# Editing a minibinder against a TfoX N-terminal domain protein

The binder covers a patch of short strands and loops, where a phenylalanine, several methionines and a proline offer a hydrophobic surface bordered by lysines and arginines. The patch belongs to a TfoX N-terminal domain-containing protein from Micromonosporaceae, and the sequence used may be just one domain of it. Every structure and binding outcome here is computed, and none is measured.

Target sequence: MPSRKVSTPQWEQLLAAVQDLHPEVTSGAMFGMPCAKAGGKAFMGSFDGGAVFKLDEPTRGQALSLAGSELFDPSGGRPMREWIVVGVHHQDRWITFAQAALDKVRPA

Starting binder: SKKLKKEYYIFAPPLKDGTFEIFGKYGDKINVAKIDFEKLWNMSEKEFLEFVKKNFPKKIVEIFEEVLEEEGFEEFKKHLEEIKREELQ

Structure prediction before any mutation:
């Protein structure tokens, strides 16, 4: 199993908090990465000890501006356009990014 | 929490022609395999696993088998379609 795609206590804490606020959110996996879904669409996941969020602007830029944050680039050469990895040292910000990511993927 | 492991695979975002590149990392070695999205979409799970077996060492194949068992092959393909659509617009 890829070690970078493992649940952590901090991820489980975030998932629980998001599900408490938004009971429609389910857990699942995407390419072996633990993730949260709404309406069948993944919007955040557990990666590399941190969390990754699918974001629109301006929130995407805000997340990327945090020290150590990066575009999600697991292959090391072709980053994904909308997904930002935010490290555990910014976990106090995760709920805000989770909410924005959820809003992006919510069914209309 | 689990200890870091050296073996994993990664799907890169697709090339403009819809080709996906799959990186299988094990130790200091990297194998890369390419598969056209339309070809992959029309594969059975068995056909996809045979493709993986032809292109990657046993350790990477085992990871694919675990992922498909957990995620389901149809859900796995759905995620690839979503990435293709979103990254290629």
């Amino acid at each position: 199993m890829p070690s970078r795609k493992v649940s952590t206590p901090q991820w489980e804490q975030l998932l629980a908090a998001v599900q408490d606020l938004h009971p429609e959110v389910t857990s699942g996996a995407m390419f072996g990465m633990p993730c949260a879904k709404a309406g069948g669409k993944a919007f955040m996941g557990s990666f590399d000890g941190g969390a990754v969020f699918k974001l629109d602007e301006p929130t995407r830029g805000q997340a990327l501006s945090l020290a150590g944050s990066e575009l999600f680039d697991p292959s090391g050469g072709r980053p994904m356009r909308e997904w930002i990895v935010v490290g555990v040292h910014h976990q106090d910000r995760w709920i805000t990014f989770a909410q924005a990511a959820l809003d992006k993927v919510r069914p209309a | 929490s689990k200890k870091l492991k050296k073996e994993y695979y990664i799907f890169a975002p697709p090339l403009k022609d819809g080709t996906f590149e799959i990186f299988g990392k094990y130790g200091d070695k990297i194998n890369v395999a390419k598969i056209d999205f339309e070809k992959l979409w029309n594969m059975s799970e068995k056909e996809f696993l045979e493709f993986v077996k032809k292109n990657f060492p046993k350790k990477i194949v085992e990871i694919f088998e675990e992922v498909l068992e957990e995620e389901g092959f149809e859900e796995f393909k759905k995620h690839l379609e979503e990435i293709k659509r979103e990254e290629l617009q």

The binder has 89 residues. In the starting model, its helices 4 and 5 gather around target Phe31, while strands 1 and 2 meet the target loop running from Pro74 to Met80. Each design is made from, and compared with, the current lead, which at first is the starting binder.

## Design 1: K2E, E21M and E82Y

Together, K2E, E21M and E82Y are predicted to destabilize the complex severely. In the current lead, binder Glu21 forms a salt bridge with target Arg78, while binder Lys2 and Glu82 only graze the target. Methionine cannot keep that charge pair, but the variant has no reliable pose, and the blame cannot be assigned to one edit.

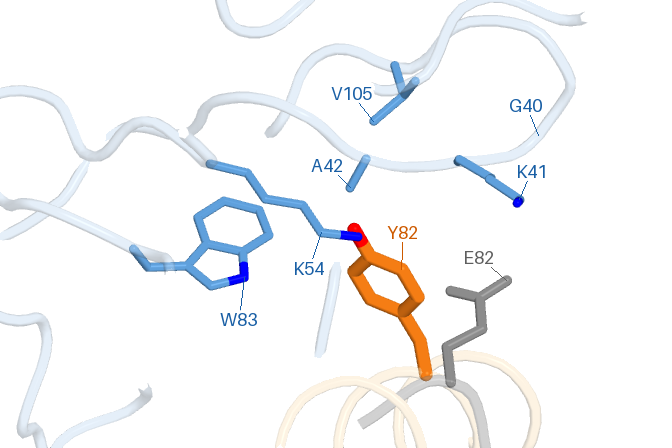
E82Y laid onto the earlier pose near target Gly40, Lys41 and Lys54, with the old side chain gray, the new one orange and target residues blue. Throughout, dashed lines are the polar contacts of just the one model drawn; some don't hold up in repeat predictions, and the text doesn't count them.

## Design 2: H79E

H79E sharply reduces predicted binding. Binder His79, on helix 5, rests against target Met30 and Phe31 and hydrogen-bonds to target Lys37. With glutamate, no convincing complex emerges. A carboxylate might suit the lysine, but it is probably a poor replacement for a ring beside two hydrophobic side chains.

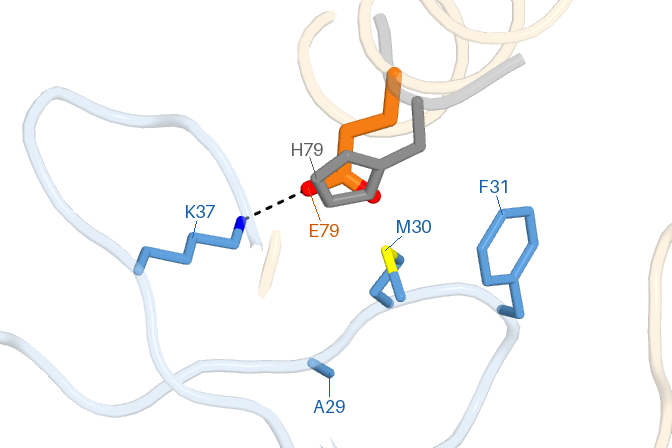
H79E with target Ala29, Met30, Phe31 and Lys37.

## Design 3: E82R

The predicted effect of E82R is strongly negative. Binder Glu82, on helix 5, only brushes target Gly40 and Lys41, so lost contacts hardly explain why the variant cannot be placed with confidence. Electrostatics may, since the edit turns an acid into a base near target Lys41 and Lys54.

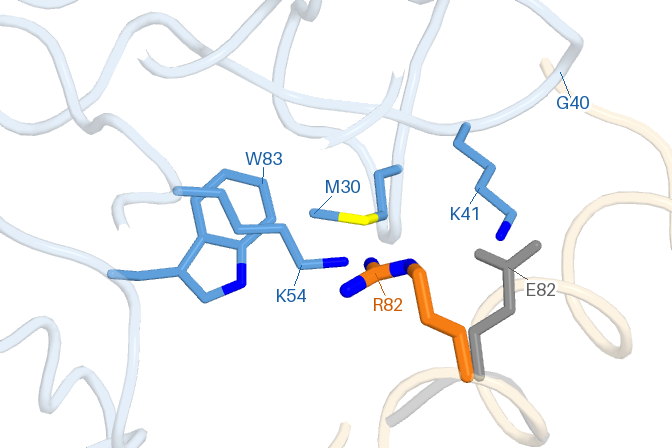
E82R laid onto the earlier pose, near target Gly40, Lys41 and Lys54.

## Design 4: K2E

K2E alone leaves predicted binding essentially unchanged, and it is not kept. Binder Lys2, on helix 1, scarcely reaches target Met1, and the glutamate makes no lasting contact. This suggests that the trouble in design 1 comes from its other edits.

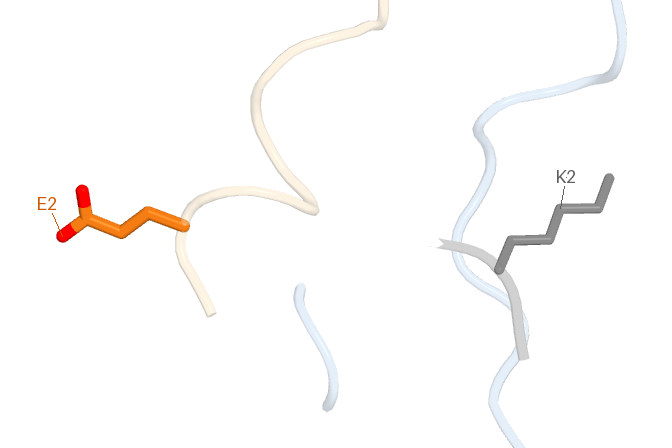
K2E, with the old binder laid onto the new pose and no target residue close enough to draw.

## Design 5: E66Y, E75R and L80Q

Combining E66Y, E75R and L80Q is predicted to impair binding greatly. Binder Glu66 has no regular target partner, but on helix 5, Glu75 pairs with target Lys37 and Leu80 lies against target Phe31. The variant's pose is uncertain. Reversing a paired charge and making a hydrophobic contact polar are both plausible causes.

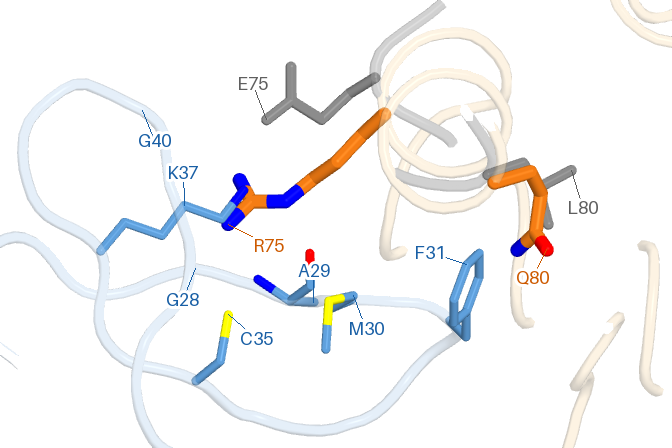
E75R and L80Q laid onto the earlier pose, near target Met30, Phe31 and Lys37.

## Design 6: L80Y

With L80Y, predicted binding is about the same, so the current lead stands. Tyrosine contacts target Phe31, as leucine does. On binder strand 1, Phe11 gains contact with target Phe31, while Tyr9 loses its hydrogen bond to that residue's backbone and Ile10 leaves target Pro74 and Ser75. The gains and losses may simply cancel.

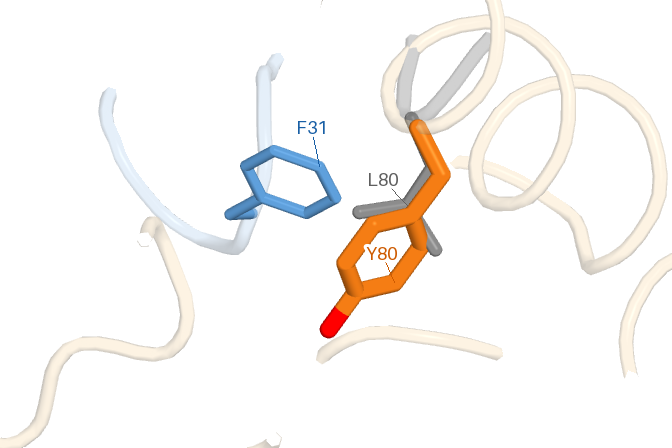
L80Y beside target Phe31.

## Design 7: K2V

K2V is neutral for predicted binding and is set aside. Valine gives up the lysine's glancing touch on target Met1 and finds no other partner. As with glutamate, binder position 2 seems too peripheral to matter.

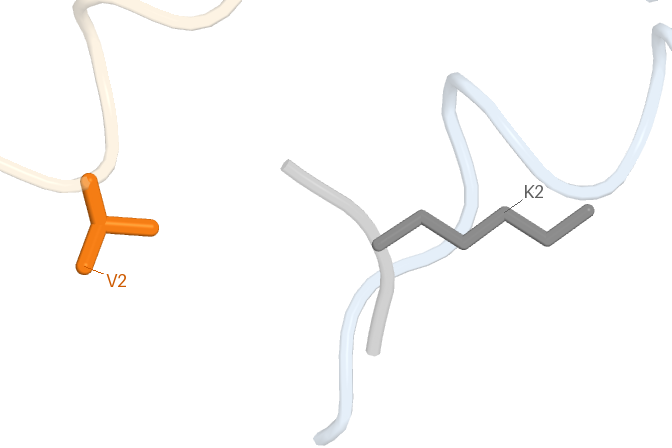
K2V, with the old binder laid onto the new pose and no target residue near enough to show.

## Design 8: F11W

F11W is predicted to stabilize the complex, and this design becomes the current lead. Binder Phe11, on strand 1, makes no consistent target contact, whereas tryptophan reaches target Met30, Phe31, Phe72, Pro74 and Met80. The larger indole appears to fill a hydrophobic space between the two target loops. Its binder neighbours adjust, with Tyr9 settling against target Lys5 and Pro74, and Ile10 moving to target Phe31.

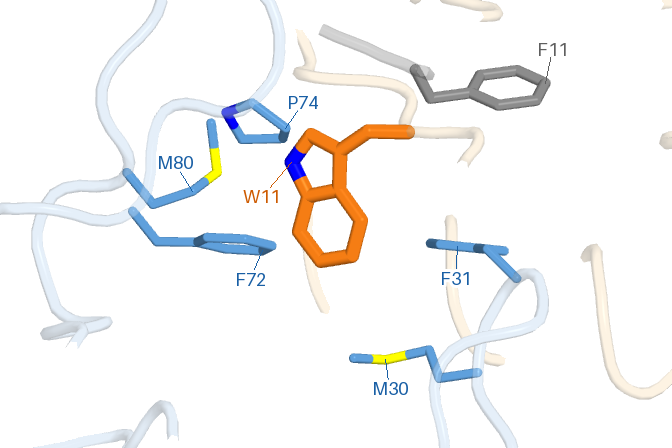
F11W among target Met30, Phe31, Phe72, Pro74 and Met80.

## Design 9: H79E

In the Trp11 background, H79E reduces predicted binding. Glutamate keeps the contacts with target Met30 and Phe31, and even replaces the hydrogen bond to target Lys37 with a salt bridge. Presumably that bridge does not repay the cost of stripping water from a charge in hydrophobic surroundings.

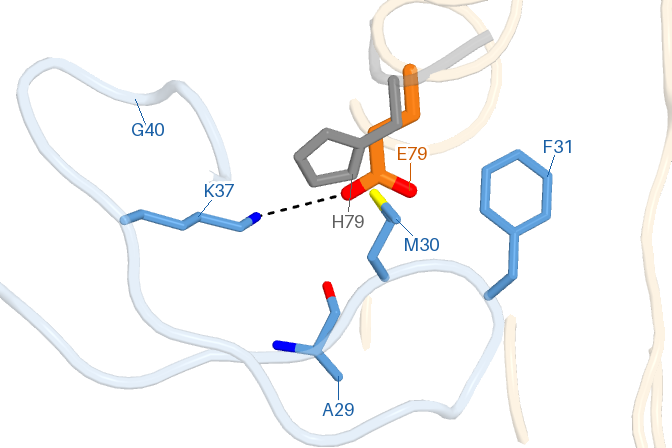
H79E near target Met30, Phe31, Lys37 and Gly40.

## Design 10: W11L, F23W and F76L

W11L, F23W and F76L have a large negative predicted effect. In the current lead, Trp11 spans the target's hydrophobic cluster, Phe23 covers target Pro74 and Ser75, and Phe76 meets target Phe31. The variant yields no trustworthy pose. Losing the indole is a natural suspect, although the other edits could contribute.

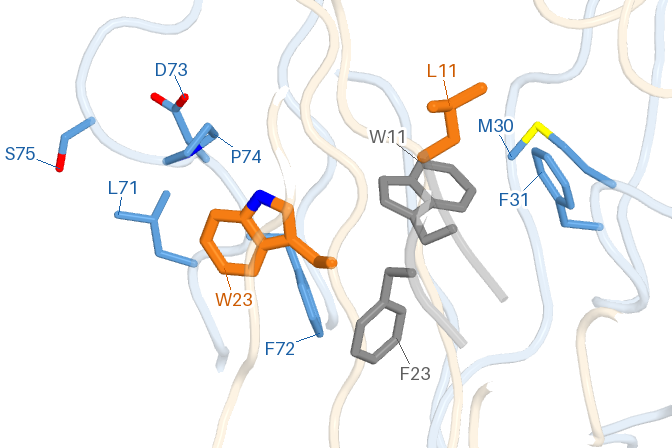
W11L and F23W with target Met30, Phe31, Phe72, Pro74 and Ser75.

## Design 11: E21D

E21D is predicted to impair binding. Binder Glu21 extends from strand 2 to form a salt bridge with target Arg78, while aspartate holds no stable contact in this model. The charge is the same, so the side chain's shorter reach is the likely cause.

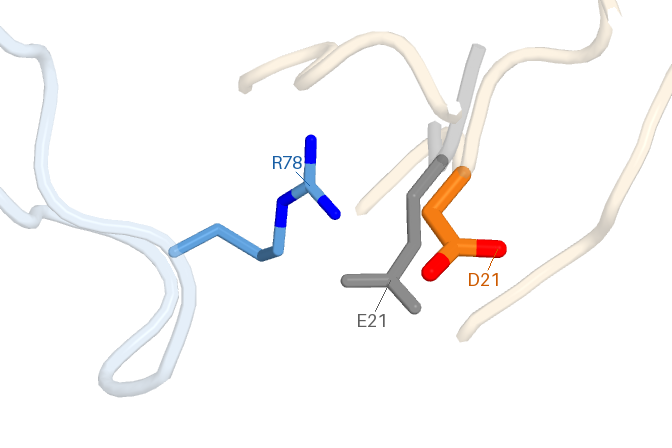
E21D and target Arg78.

## Design 12: E86R

Predicted binding falls steeply with E86R. Binder Glu86, on helix 5, forms a salt bridge with target Lys54, though it also lies near the like charge of target Glu82. The arginine variant has no well-defined pose, which suggests that complementing the lysine matters more than relieving repulsion between the acids.

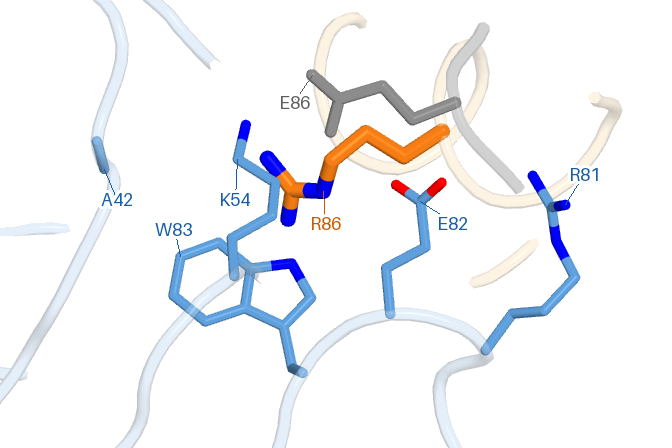
E86R laid onto the earlier pose, near target Lys54, Arg81 and Glu82.

## Design 13: L80F

L80F improves predicted binding and joins F11W in the current lead. Like leucine, phenylalanine sits against target Phe31. Binder Ala12 now touches that ring too, Ile83 gains target Met30, and His79 moves its hydrogen bond from target Lys37 to the backbone of target Ala29.

Closer hydrophobic packing may explain the gain. Aromaticity alone does not, because tyrosine is neutral in design 6. The difference could lie in tyrosine's hydroxyl or in the arrival of binder Trp11.

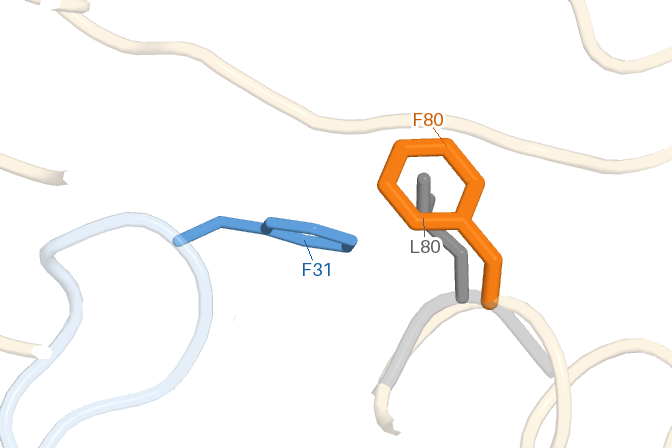
L80F beside target Phe31.

## Design 14: H79E

With binder Trp11 and Phe80 in place, H79E is predicted to destabilize the complex. Glutamate still touches target Met30 and Phe31, and it hydrogen-bonds to the target backbone at Phe31 instead of Ala29. A predicted loss in three backgrounds suggests that this site prefers the histidine ring to a partly buried acid.

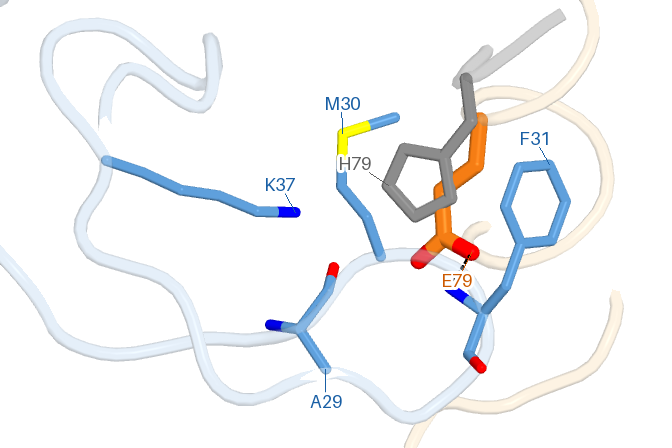
H79E alongside target Ala29, Met30, Phe31 and Lys37.

## Design 15: E21D, F23I and E66Y

Predicted binding is greatly reduced by E21D, F23I and E66Y. This time binder Asp21 retains the salt bridge with target Arg78. On strand 2, Ile23 keeps the phenylalanine's contact with target Ser75 but loses target Pro74, and position 66 on helix 4 stays off the interface. Binder Glu71 and Ile83 also lose their packing against target Met30 and Met80, respectively. These modest changes do not fully explain so large a drop.

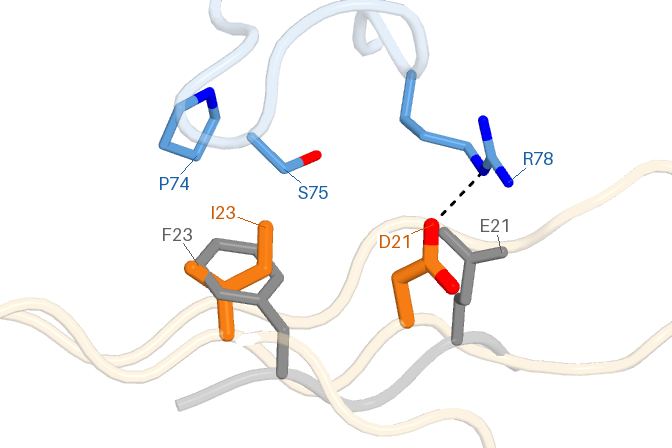
F23I and E21D with target Pro74, Ser75 and Arg78.

## Design 16: K3E, P13Y and F76V

The predicted effect of K3E, P13Y and F76V is positive, and all three pass into the current lead. On binder strand 1, Pro13 touches target Arg78, while tyrosine lies against both Arg78 and Met80 of the target. Binder Val76 preserves the contact with target Phe31, and position 3 has no persistent contact before or after.

Elsewhere in the binder, His79 regains its hydrogen bond to target Lys37, while Trp11 loses target Met80 and Leu15 loses target Arg78. An aromatic ring suits arginine and methionine neighbours, which makes Tyr13 an appealing explanation, but no design tests it alone.

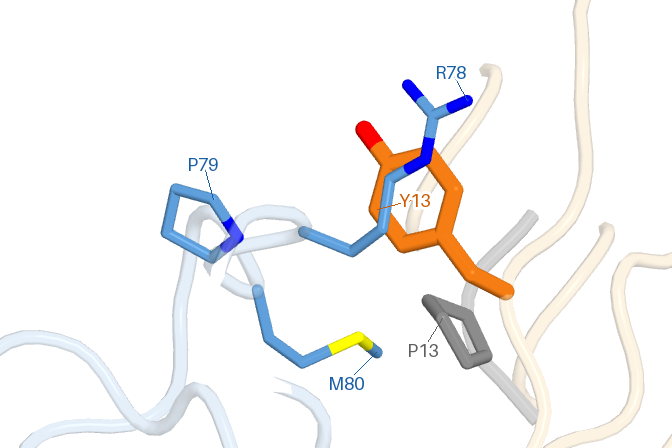
P13Y with target Arg78, Pro79 and Met80.

## Design 17: E21N

E21N lowers predicted binding. The glutamate's salt bridge to target Arg78 disappears, and asparagine establishes nothing in its place. Being both shorter and uncharged, it is probably ill suited to holding the arginine.

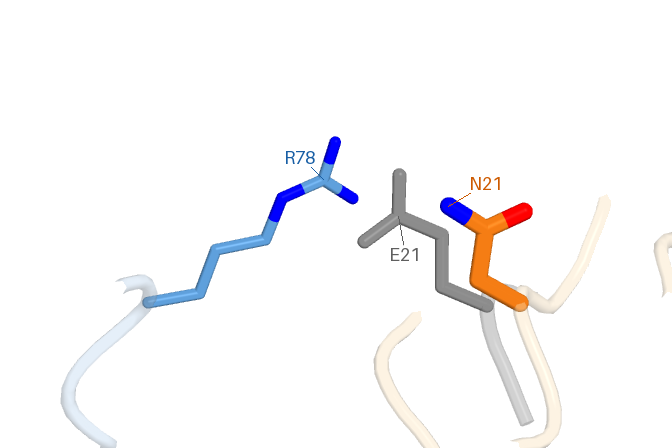
E21N and target Arg78.

## Design 18: E21D, E82R and R85K

E21D, E82R and R85K together are predicted to impair binding. Binder Asp21 keeps the bridge to target Arg78, and Lys85 sheds the arginine's close approach to target Lys41. In the current lead, binder Glu82 lies against target Lys41, hydrogen-bonds to the backbone of target Ala42 and pairs with target Lys54. Arginine keeps the packing and the hydrogen bond but sets a positive charge beside target Lys54. That repulsion would fit design 3, though it is not isolated here.

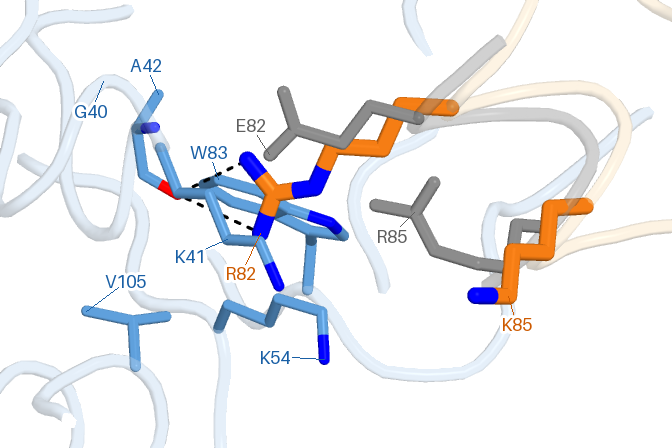
E82R and R85K near target Lys41, Ala42 and Lys54.

## The binder with K3E, F11W, P13Y, F76V and L80F

Design 16 is the best overall, carrying K3E, F11W, P13Y, F76V and L80F. Its predicted binding is far better than that of the starting binder, and its interface is modelled with confidence.

Final sequence: SKELKKEYYIWAYPLKDGTFEIFGKYGDKINVAKIDFEKLWNMSEKEFLEFVKKNFPKKIVEIFEEVLEEEGFEEVKKHFEEIKREELQ

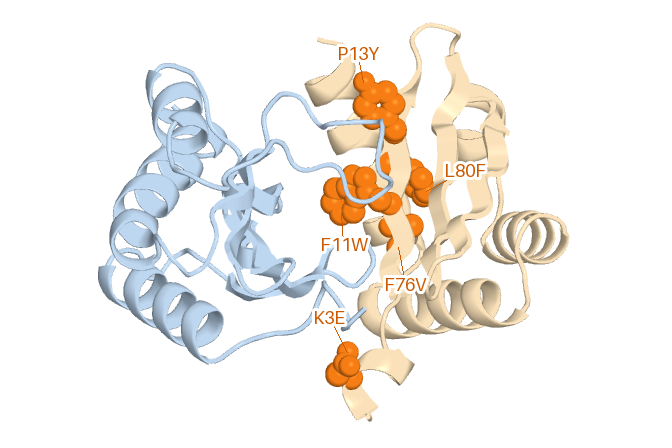
The whole final complex, with the target pale blue, the binder pale orange and the side chains that differ from the start as orange spheres.

## What this target wants from a binder

The predictions favor a hydrophobic enclosure around target Met30 and Phe31. The clearest evidence is for tryptophan at binder position 11, which also reaches target Phe72 and Pro74, and for phenylalanine at position 80 alongside it. Binder Ile10, Val67, Val76 and Ile83 complete the enclosure, and Glu71 hydrogen-bonds to the target backbone at Phe31 and Gly32. At binder position 79, histidine is consistently favored over glutamate.

Along the target loop from Pro74 to Met80, the best model places binder Tyr9, Tyr13 and Phe23, though the individual worth of these rings is untested. Around the rim, the predictions favor glutamates facing the target's basic residues: binder Glu21 with target Arg78, binder Glu82 and Glu86 with target Lys54 and, less certainly, binder Glu75 with target Lys37.

They argue against turning those acids into arginines, shortening the side chain at binder position 21, or placing an acid at position 79, even when it can form a salt bridge. Binder position 2, at the fringe of the interface, appears free to vary.